# Recognition of a Proline Loop on NIF3 by a Two-Helix Minibinder

A proline held between a histidine and a tyrosine, in a surface loop, is the most distinctive feature of this site. It offers a flat, nonpolar face, while the loop around it exposes polar backbone groups. The target is NGG1p interacting factor NIF3 from Pseudomonadota, possibly a single domain of it. The binder is a minibinder of 66 residues.

Target sequence: MGKNETSRYQVVCYVPESHTESVKQAMFAAGAGQFNGYSHCCWQTRGTAQFMPDESANPYIGHQHERSQLTEIKLEIYCDRHCLAEVVQAMKISHPYEVPAFGVFAMVEVD

Starting design: GSMSKSEYRRKLKYIKRSARNARRKLKKAKKRRGGKRSKRIIKIVKNINKKYSKQDLRQLEKARRQ

A model of the two together, with the target as the first chain:
């Protein structure tokens, strides 16, 4: 019998400014951002993303072997376990990149 | 605004590539087995993508003008 004490997750993704609103709306529609009687709950932070494509990359932005920088929004949105799969799918489909940068973090419940 | 021709072309290319990526991911998602809730969410996200893509194009054309 497995124990599943994690009931909520924080989904973190990095989105160009152009698509921040559409990604948020897609994630909310899938059930994210609902907490204690509030809906559309989200933290977002404007920041600088950087990367350096290697020889195998087909760079969306920039050139192979050159450091690239761009402004992106870091989205942090809570969701319950039961909607996690749909929330991540909605984020991916609405994201402008083919393979978006994201992470999912289990939340430890505390009193 | 005062957008250059090269900036306009670059932003337009980005919008079109983003839409193409979304269509590919929608097709892949529709091929996977899922329940009624998953199918409904995929349809809603398709409509969201369409709405915001149209807004992006309108804003790009507005910024192109002075």
């Amino acid at each position: 019998m497995g124990k599943n004490e994690t009931s909520r997750y924080q989904v973190v993704c990095y989105v160009p400014e152009s698509h921040t609103e559409s990604v948020k709306q897609a994630m909310f529609a899938a059930g994210a951002g609902q907490f204690n009687g509030y809906s559309h709950c989200c933290w977002q932070t404007r920041g600088t993303a950087q990367f350096m494509p290697d020889e195998s990359a087909n760079p969306y932005i920039g050139h192979q072997h050159e450091r690239s920088q761009l402004t992106e929004i870091k989205l942090e949105i809570y969701c319950d376990r039961h909607c996690l799969a749909e929330v991540v799918q909605a984020m991916k489909i609405s994201h402008p990149y083919e393979v978006p940068a994201f992470g999912v973090f289990a939340m430890v419940e505390v009193d | 605004g005062s957008m250059s021709k090269s900036e306009y072309r670059r932003k337009l290319k980005y919008i079109k590539r983003s839409a193409r990526n979304a269509r590919r991911k929608l097709k892949k998602a529709k091929k996977r087995r899922g329940g009624k809730r998953s199918k409904r969410i995929i349809k809603i996200v398709k409509n969201i993508n369409k709405k915001y893509s149209k807004q992006d194009l309108r804003q790009l054309e507005k910024a192109r003008r002075q």

The proline is P96 of the target, in the loop H95-P96-Y97-E98. Nearby lie the target's P16, S18, H19 and Y60, and beyond them helical residues including A26, E86, Q89, A90 and I93. Helix 1 of the binder ran along the loop, with Y14, S18, N21, R24 and K25 in contact. Helix 2 covered the target's helices through R37, I41, I42, V45, I48, N49 and Y52.

Structures and outcomes alike were computed by a prediction model, not measured, and may not reflect real binding. Each variant below was compared with the reference, the best design up to that point.

## 1. I42V/D56E

Both edits fell on helix 2. I42 packed against the target's Q89, and D56 made only slight contact with the target's S18 and H19. The variant came out level with the reference in the prediction, so the reference stayed. V42 made a marginal contact with I93 instead of Q89, and E56 touched the same two residues as lightly as before. Both edits were conservative, which probably explains the small effect.

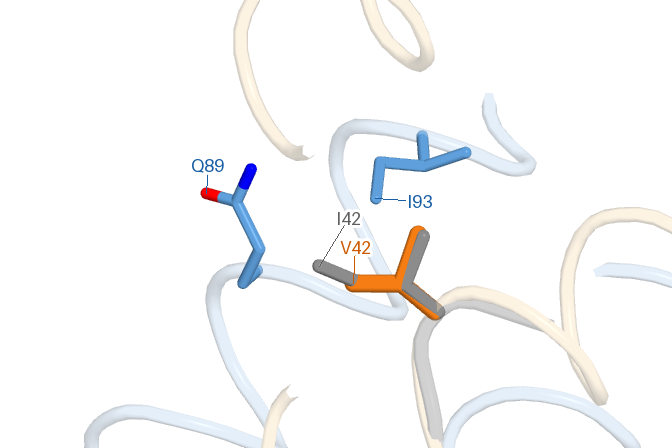
I42V beside the target's Q89 and I93, with the old side chain in gray, the new one in orange and the target's residues in blue. Each close-up shows one of several predicted models, with close polar atoms joined by dashes; the text follows the consensus of the predictions, so the two can differ.

## 2. S18M

The binder's S18, on helix 1, hydrogen-bonded to the target's Y60 and packed against P96. Methionine replaced this small polar side chain with a long nonpolar one. The calculation strongly disfavored the edit, and the reference was kept. The model gave no pose reliable enough to show what M18 touched. The likeliest cause is size, since the serine sat directly against the loop.

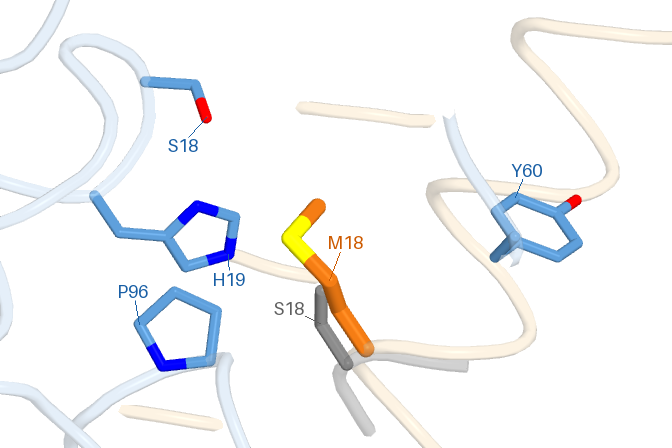
S18M near the target's S18, H19, Y60 and P96.

## 3. R37L

R37, near the start of helix 2, formed a salt bridge with the target's E86, and its side chain hydrogen-bonded to the backbone of A30. Leucine is nonpolar and can do neither. A large predicted loss followed, and the reference was unchanged. Contacts could not be read with confidence here either, but losing the positive charge opposite E86 is a plausible reason.

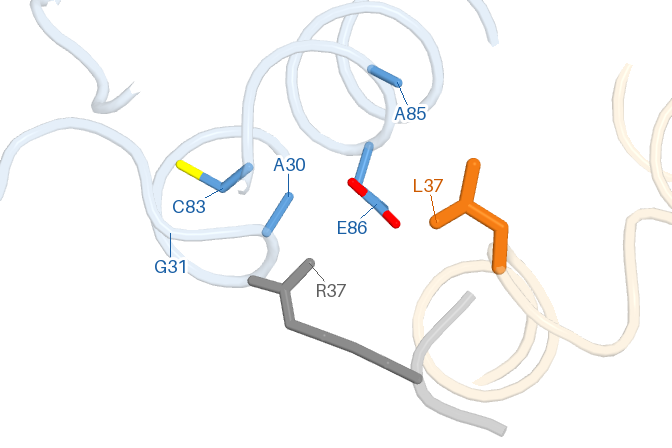
R37L laid onto the earlier design's pose, with the target's A30, G31, C83, A85 and E86.

## 4. D56E

This variant made the D56 edit alone. The aspartate lay at the edge of the interface, only grazing the target's S18 and H19. Lengthening it was neither favored nor disfavored by the calculation, and the reference stood. E56 had the same faint contacts. The negative charge was also the same, so little of the chemistry had changed.

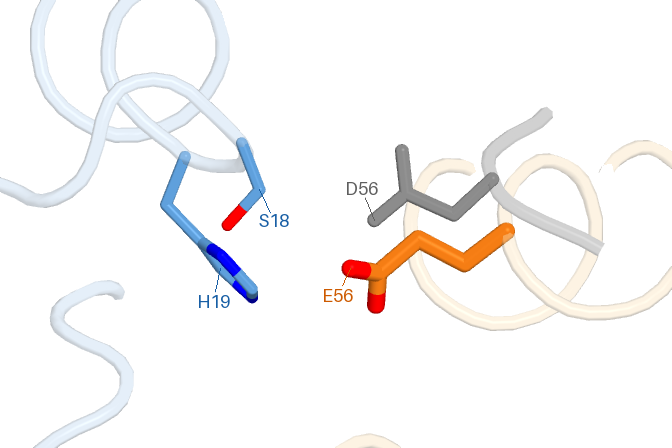
D56E near the target's S18 and H19.

## 5. R24H

R24, on helix 1, formed a salt bridge with E98 at the end of the proline loop. Histidine is shorter and carries a weaker, less certain positive charge. In the prediction the variant matched the reference, which was retained. H24 still packed against E98, but the salt bridge was gone. That its loss cost nothing suggests this ion pair added little to predicted binding.

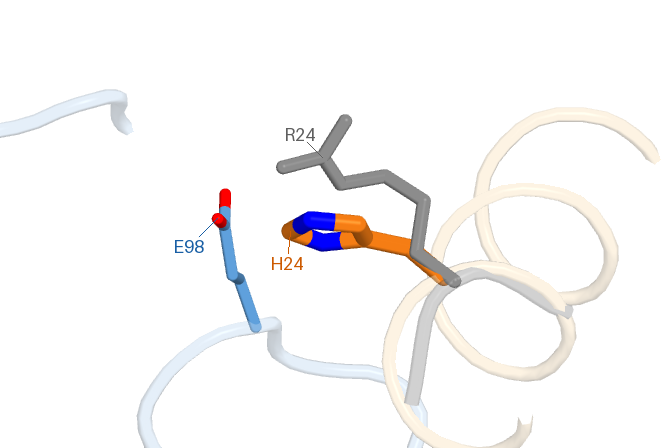
R24H facing the target's E98.

## 6. Y14F/S18A

Two neighbors on helix 1 each lost a hydroxyl. Y14 had hydrogen-bonded to the target's S18 and packed on H19 and Y60; the binder's S18 had hydrogen-bonded to Y60 and packed on P96. The variant came out ahead in the prediction and became the new reference, carrying both edits. F14 now packed on P16, H19, Y60 and P96, and A18 kept its contact with P96. A less polar pair may suit this proline-rich, aromatic surface better, though the two edits cannot be credited separately.

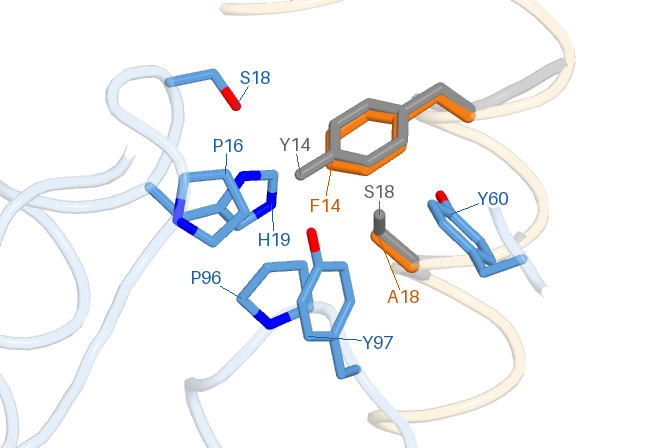
Y14F and S18A among the target's P16, S18, H19, Y60, P96 and Y97.

## 7. D56N

Position 56 was edited again, this time from aspartate to asparagine, which is nearly the same size but uncharged. D56 had still only grazed the target's S18 and H19. The calculation favored this edit, and N56 was carried forward in the reference. Its side chain hydrogen-bonded to the backbone of the target's S18, a contact that neither acid had made. A neutral amide probably suits that backbone better than a carboxylate.

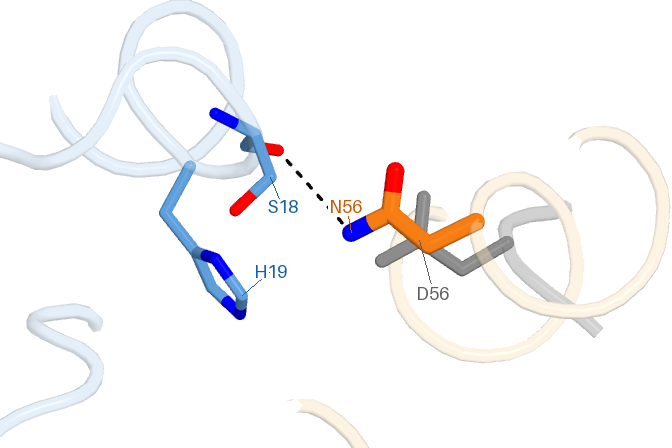
D56N near the target's S18 and H19.

## 8. F14I/A29Y

In the current reference, F14 packed on P16, P96 and Y97, while the binder's A29, further along helix 1, lightly touched Q89 and I93. The edits put a branched aliphatic at 14 and a large aromatic at 29. Together they were a predicted loss, and the reference held. Y29 did pack on Q89 and I93, but I14 no longer reached either proline. It packed on Y60, and its own backbone hydrogen-bonded to that residue. The lost aromatic contact with the prolines may be to blame, although A29Y cannot be ruled out.

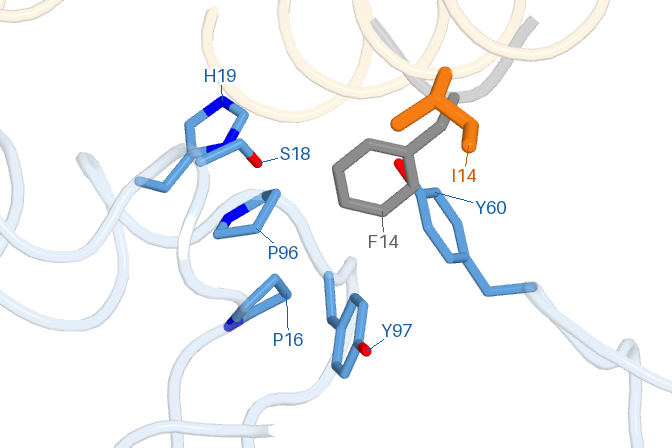
F14I among the target's P16, S18, H19, Y60, P96 and Y97.

## 9. F14I/A18M

The same F14 edit was now paired with methionine at 18, where the reference's A18 packed on P96. This variant fell far behind in the prediction, and the reference remained. No trustworthy pose emerged, so the new contacts are unknown. A long side chain at 18 again accompanied a large loss, which fits the idea that there is little room there, though F14I may have contributed.

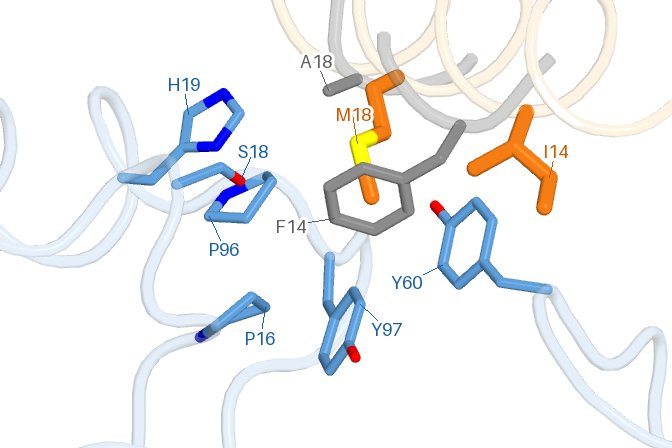
F14I and A18M among the target's P16, S18, H19, Y60, P96 and Y97.

## 10. A22Q

A22, in the middle of helix 1, made only slight contact with I93. Glutamine added a longer side chain ending in an amide. The result was a predicted gain, and Q22 entered the reference. Its side chain hydrogen-bonded to the backbone of S94 and packed on the same residue. K25 also gained packing on E98, and the binder's A29 on I93. The new polar contact with the loop's backbone is the likely source of the improvement.

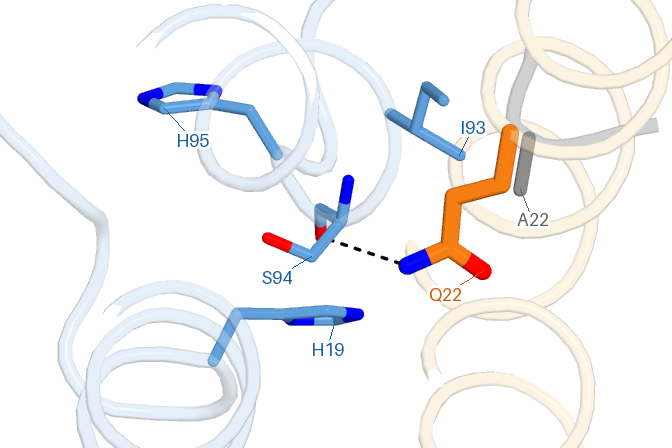
A22Q near the target's H19, I93, S94 and H95.

## 11. I41V

I41, on helix 2, packed on the target's A30 and E86. Valine is one carbon smaller. The calculation showed no real preference between the two, and the reference was kept. V41 packed on the same two residues, so the missing carbon seems not to have mattered.

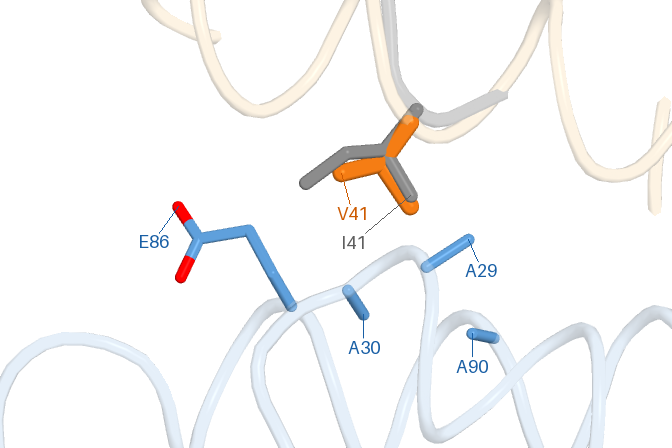
I41V beside the target's A29, A30, E86 and A90.

## 12. R17A

R17, on helix 1, packed on Y60. Alanine removed both its length and its charge. The variant came out even in the prediction, leaving the reference in place. A17 still packed on Y60, so the rest of the arginine was probably contributing little.

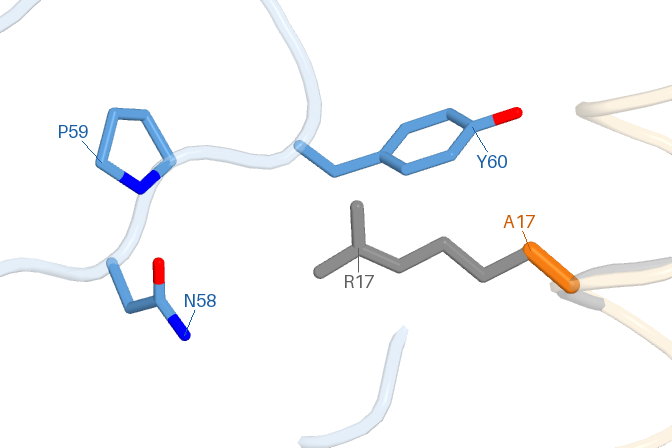
R17A near the target's N58, P59 and Y60.

## 13. I42F

I42, on helix 2, packed on Q89, as it had at the start. Phenylalanine offered a larger, aromatic surface. There was no meaningful predicted change, and the reference stayed. F42 reached I93 as well as Q89, but V45 lost its packing on S94. The gain and the loss may have offset each other.

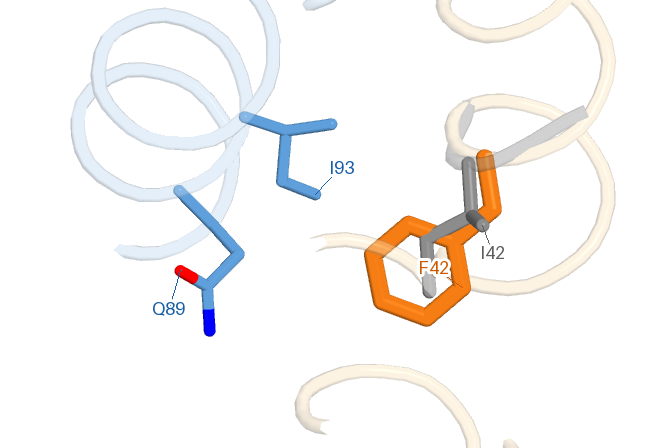
I42F beside the target's Q89 and I93.

## 14. Y52T

Y52, toward the end of helix 2, packed on the target's E21, S22 and Q25. Threonine is much smaller and not aromatic. Even so, the prediction placed the variant level with the reference, which was not replaced. T52 packed on H19 and S22, giving up E21 and Q25. These contacts do not clearly explain why so large a reduction cost nothing.

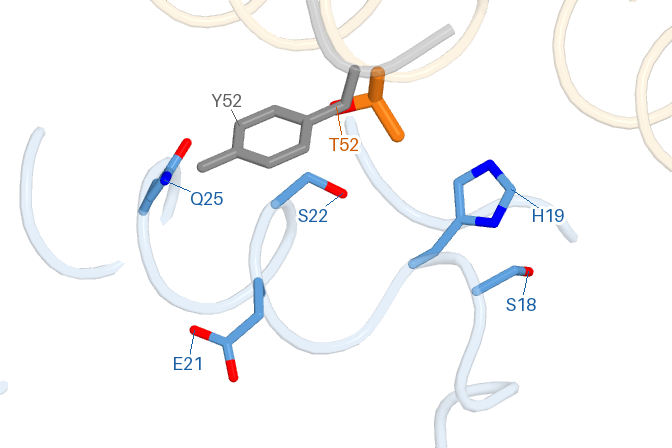
Y52T near the target's S18, H19, E21, S22 and Q25.

## 15. N21S

N21, on helix 1, used its side chain to hydrogen-bond to the backbone of P96 and packed on Y97 and E98. Serine is shorter but still polar. The two were equally favored by the calculation, so the reference did not change. S21 hydrogen-bonded to E98, both to its backbone and to its side chain, while K25 lost its packing on E98 and V45 its packing on S94. One set of polar contacts seems to have stood in for another.

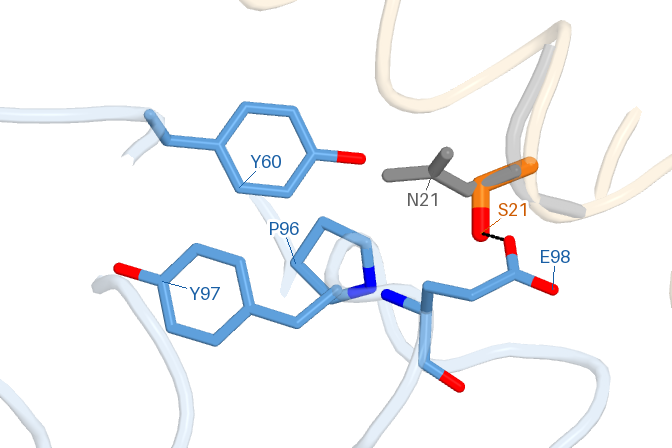
N21S near the target's Y60, P96, Y97 and E98.

## 16. R10I

R10, near the start of helix 1, had no steady contact with the target. Isoleucine exchanged its charge for a nonpolar side chain. The prediction barely distinguished the variant from the reference, which was retained. I10 only brushed Y60, too slight a contact to expect much from.

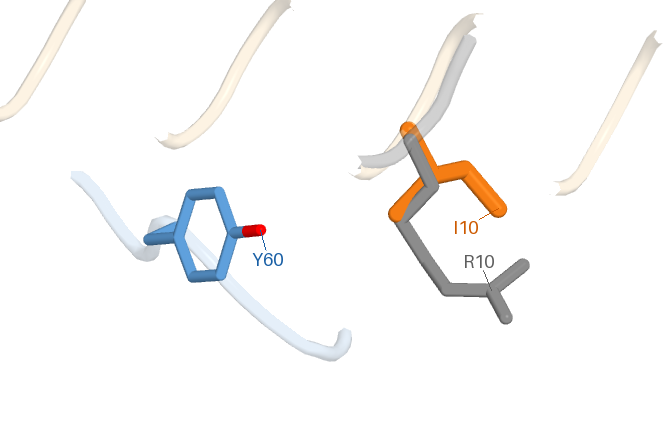
R10I near the target's Y60.

## 17. G35S/V45I

G35, in the loop between the helices, did not steadily touch the target. V45, on helix 2, packed on A26, A90, I93 and S94. The pair came out level in the prediction, and the reference stood. S35 made no steady contact. I45 kept A26, A90 and I93 but lost S94, and K25 lost its packing on E98. The extra carbon at 45 apparently brought no useful new contact.

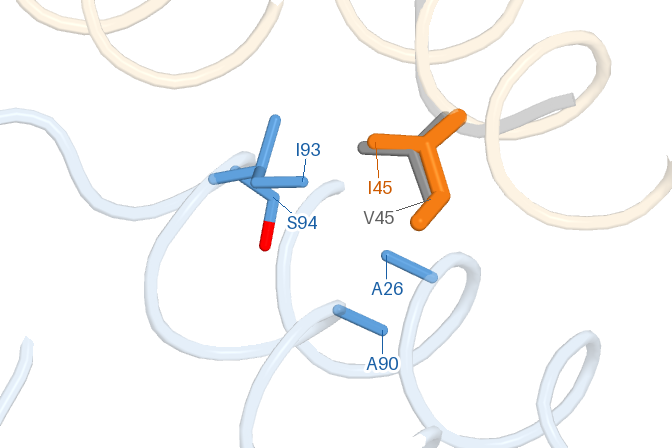
V45I among the target's A26, A90, I93 and S94.

## The best design

The best design was the reference carrying Y14F, S18A, D56N and A22Q. The calculation favored it over the starting design by a large margin, with a confidently predicted interface.

Final design: GSMSKSEYRRKLKFIKRAARNQRRKLKKAKKRRGGKRSKRIIKIVKNINKKYSKQNLRQLEKARRQ

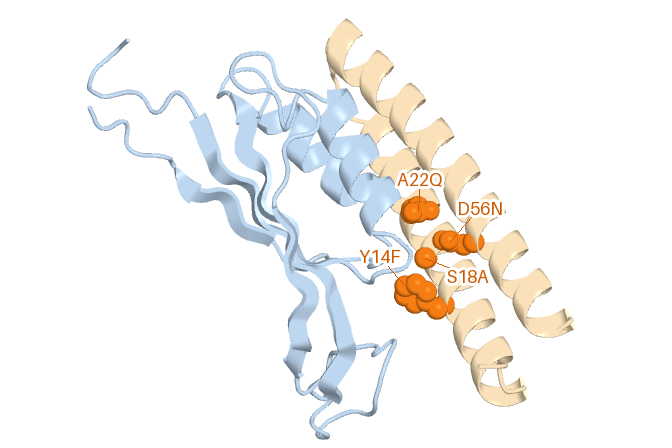
The whole final complex, with the target in pale blue, the binder in pale orange and the side chains that differ from the start as orange spheres.

## What this target wants from a binder

Against the proline loop, the predictions favor an aromatic residue at 14 and a small one at 18. Phenylalanine and alanine gained together, so their shares are unknown. Isoleucine at 14 appeared only in losing pairs. Methionine at 18 was strongly disfavored alone and again in a pair, so bulk there is best avoided.

Exposed backbone calls for neutral amides. Glutamine at 22, reaching S94, and asparagine at 56, reaching the target's S18, each gained as a single edit, whereas glutamate at 56 did no better than aspartate.

Opposite E86, the predictions favor keeping arginine at 37; a nonpolar leucine there was costly. The ion pair between R24 and E98 looked dispensable by comparison, at least in the starting design.

Nonpolar side chains at 41, 42 and 45 cover the target's helices, and modest changes in their size made little predicted difference. Positions 10, 17, 21 and 52 also tolerated the edits tried. K25 and N49 hydrogen-bond to the target's backbone in the model, but neither was varied, so their importance remains untested.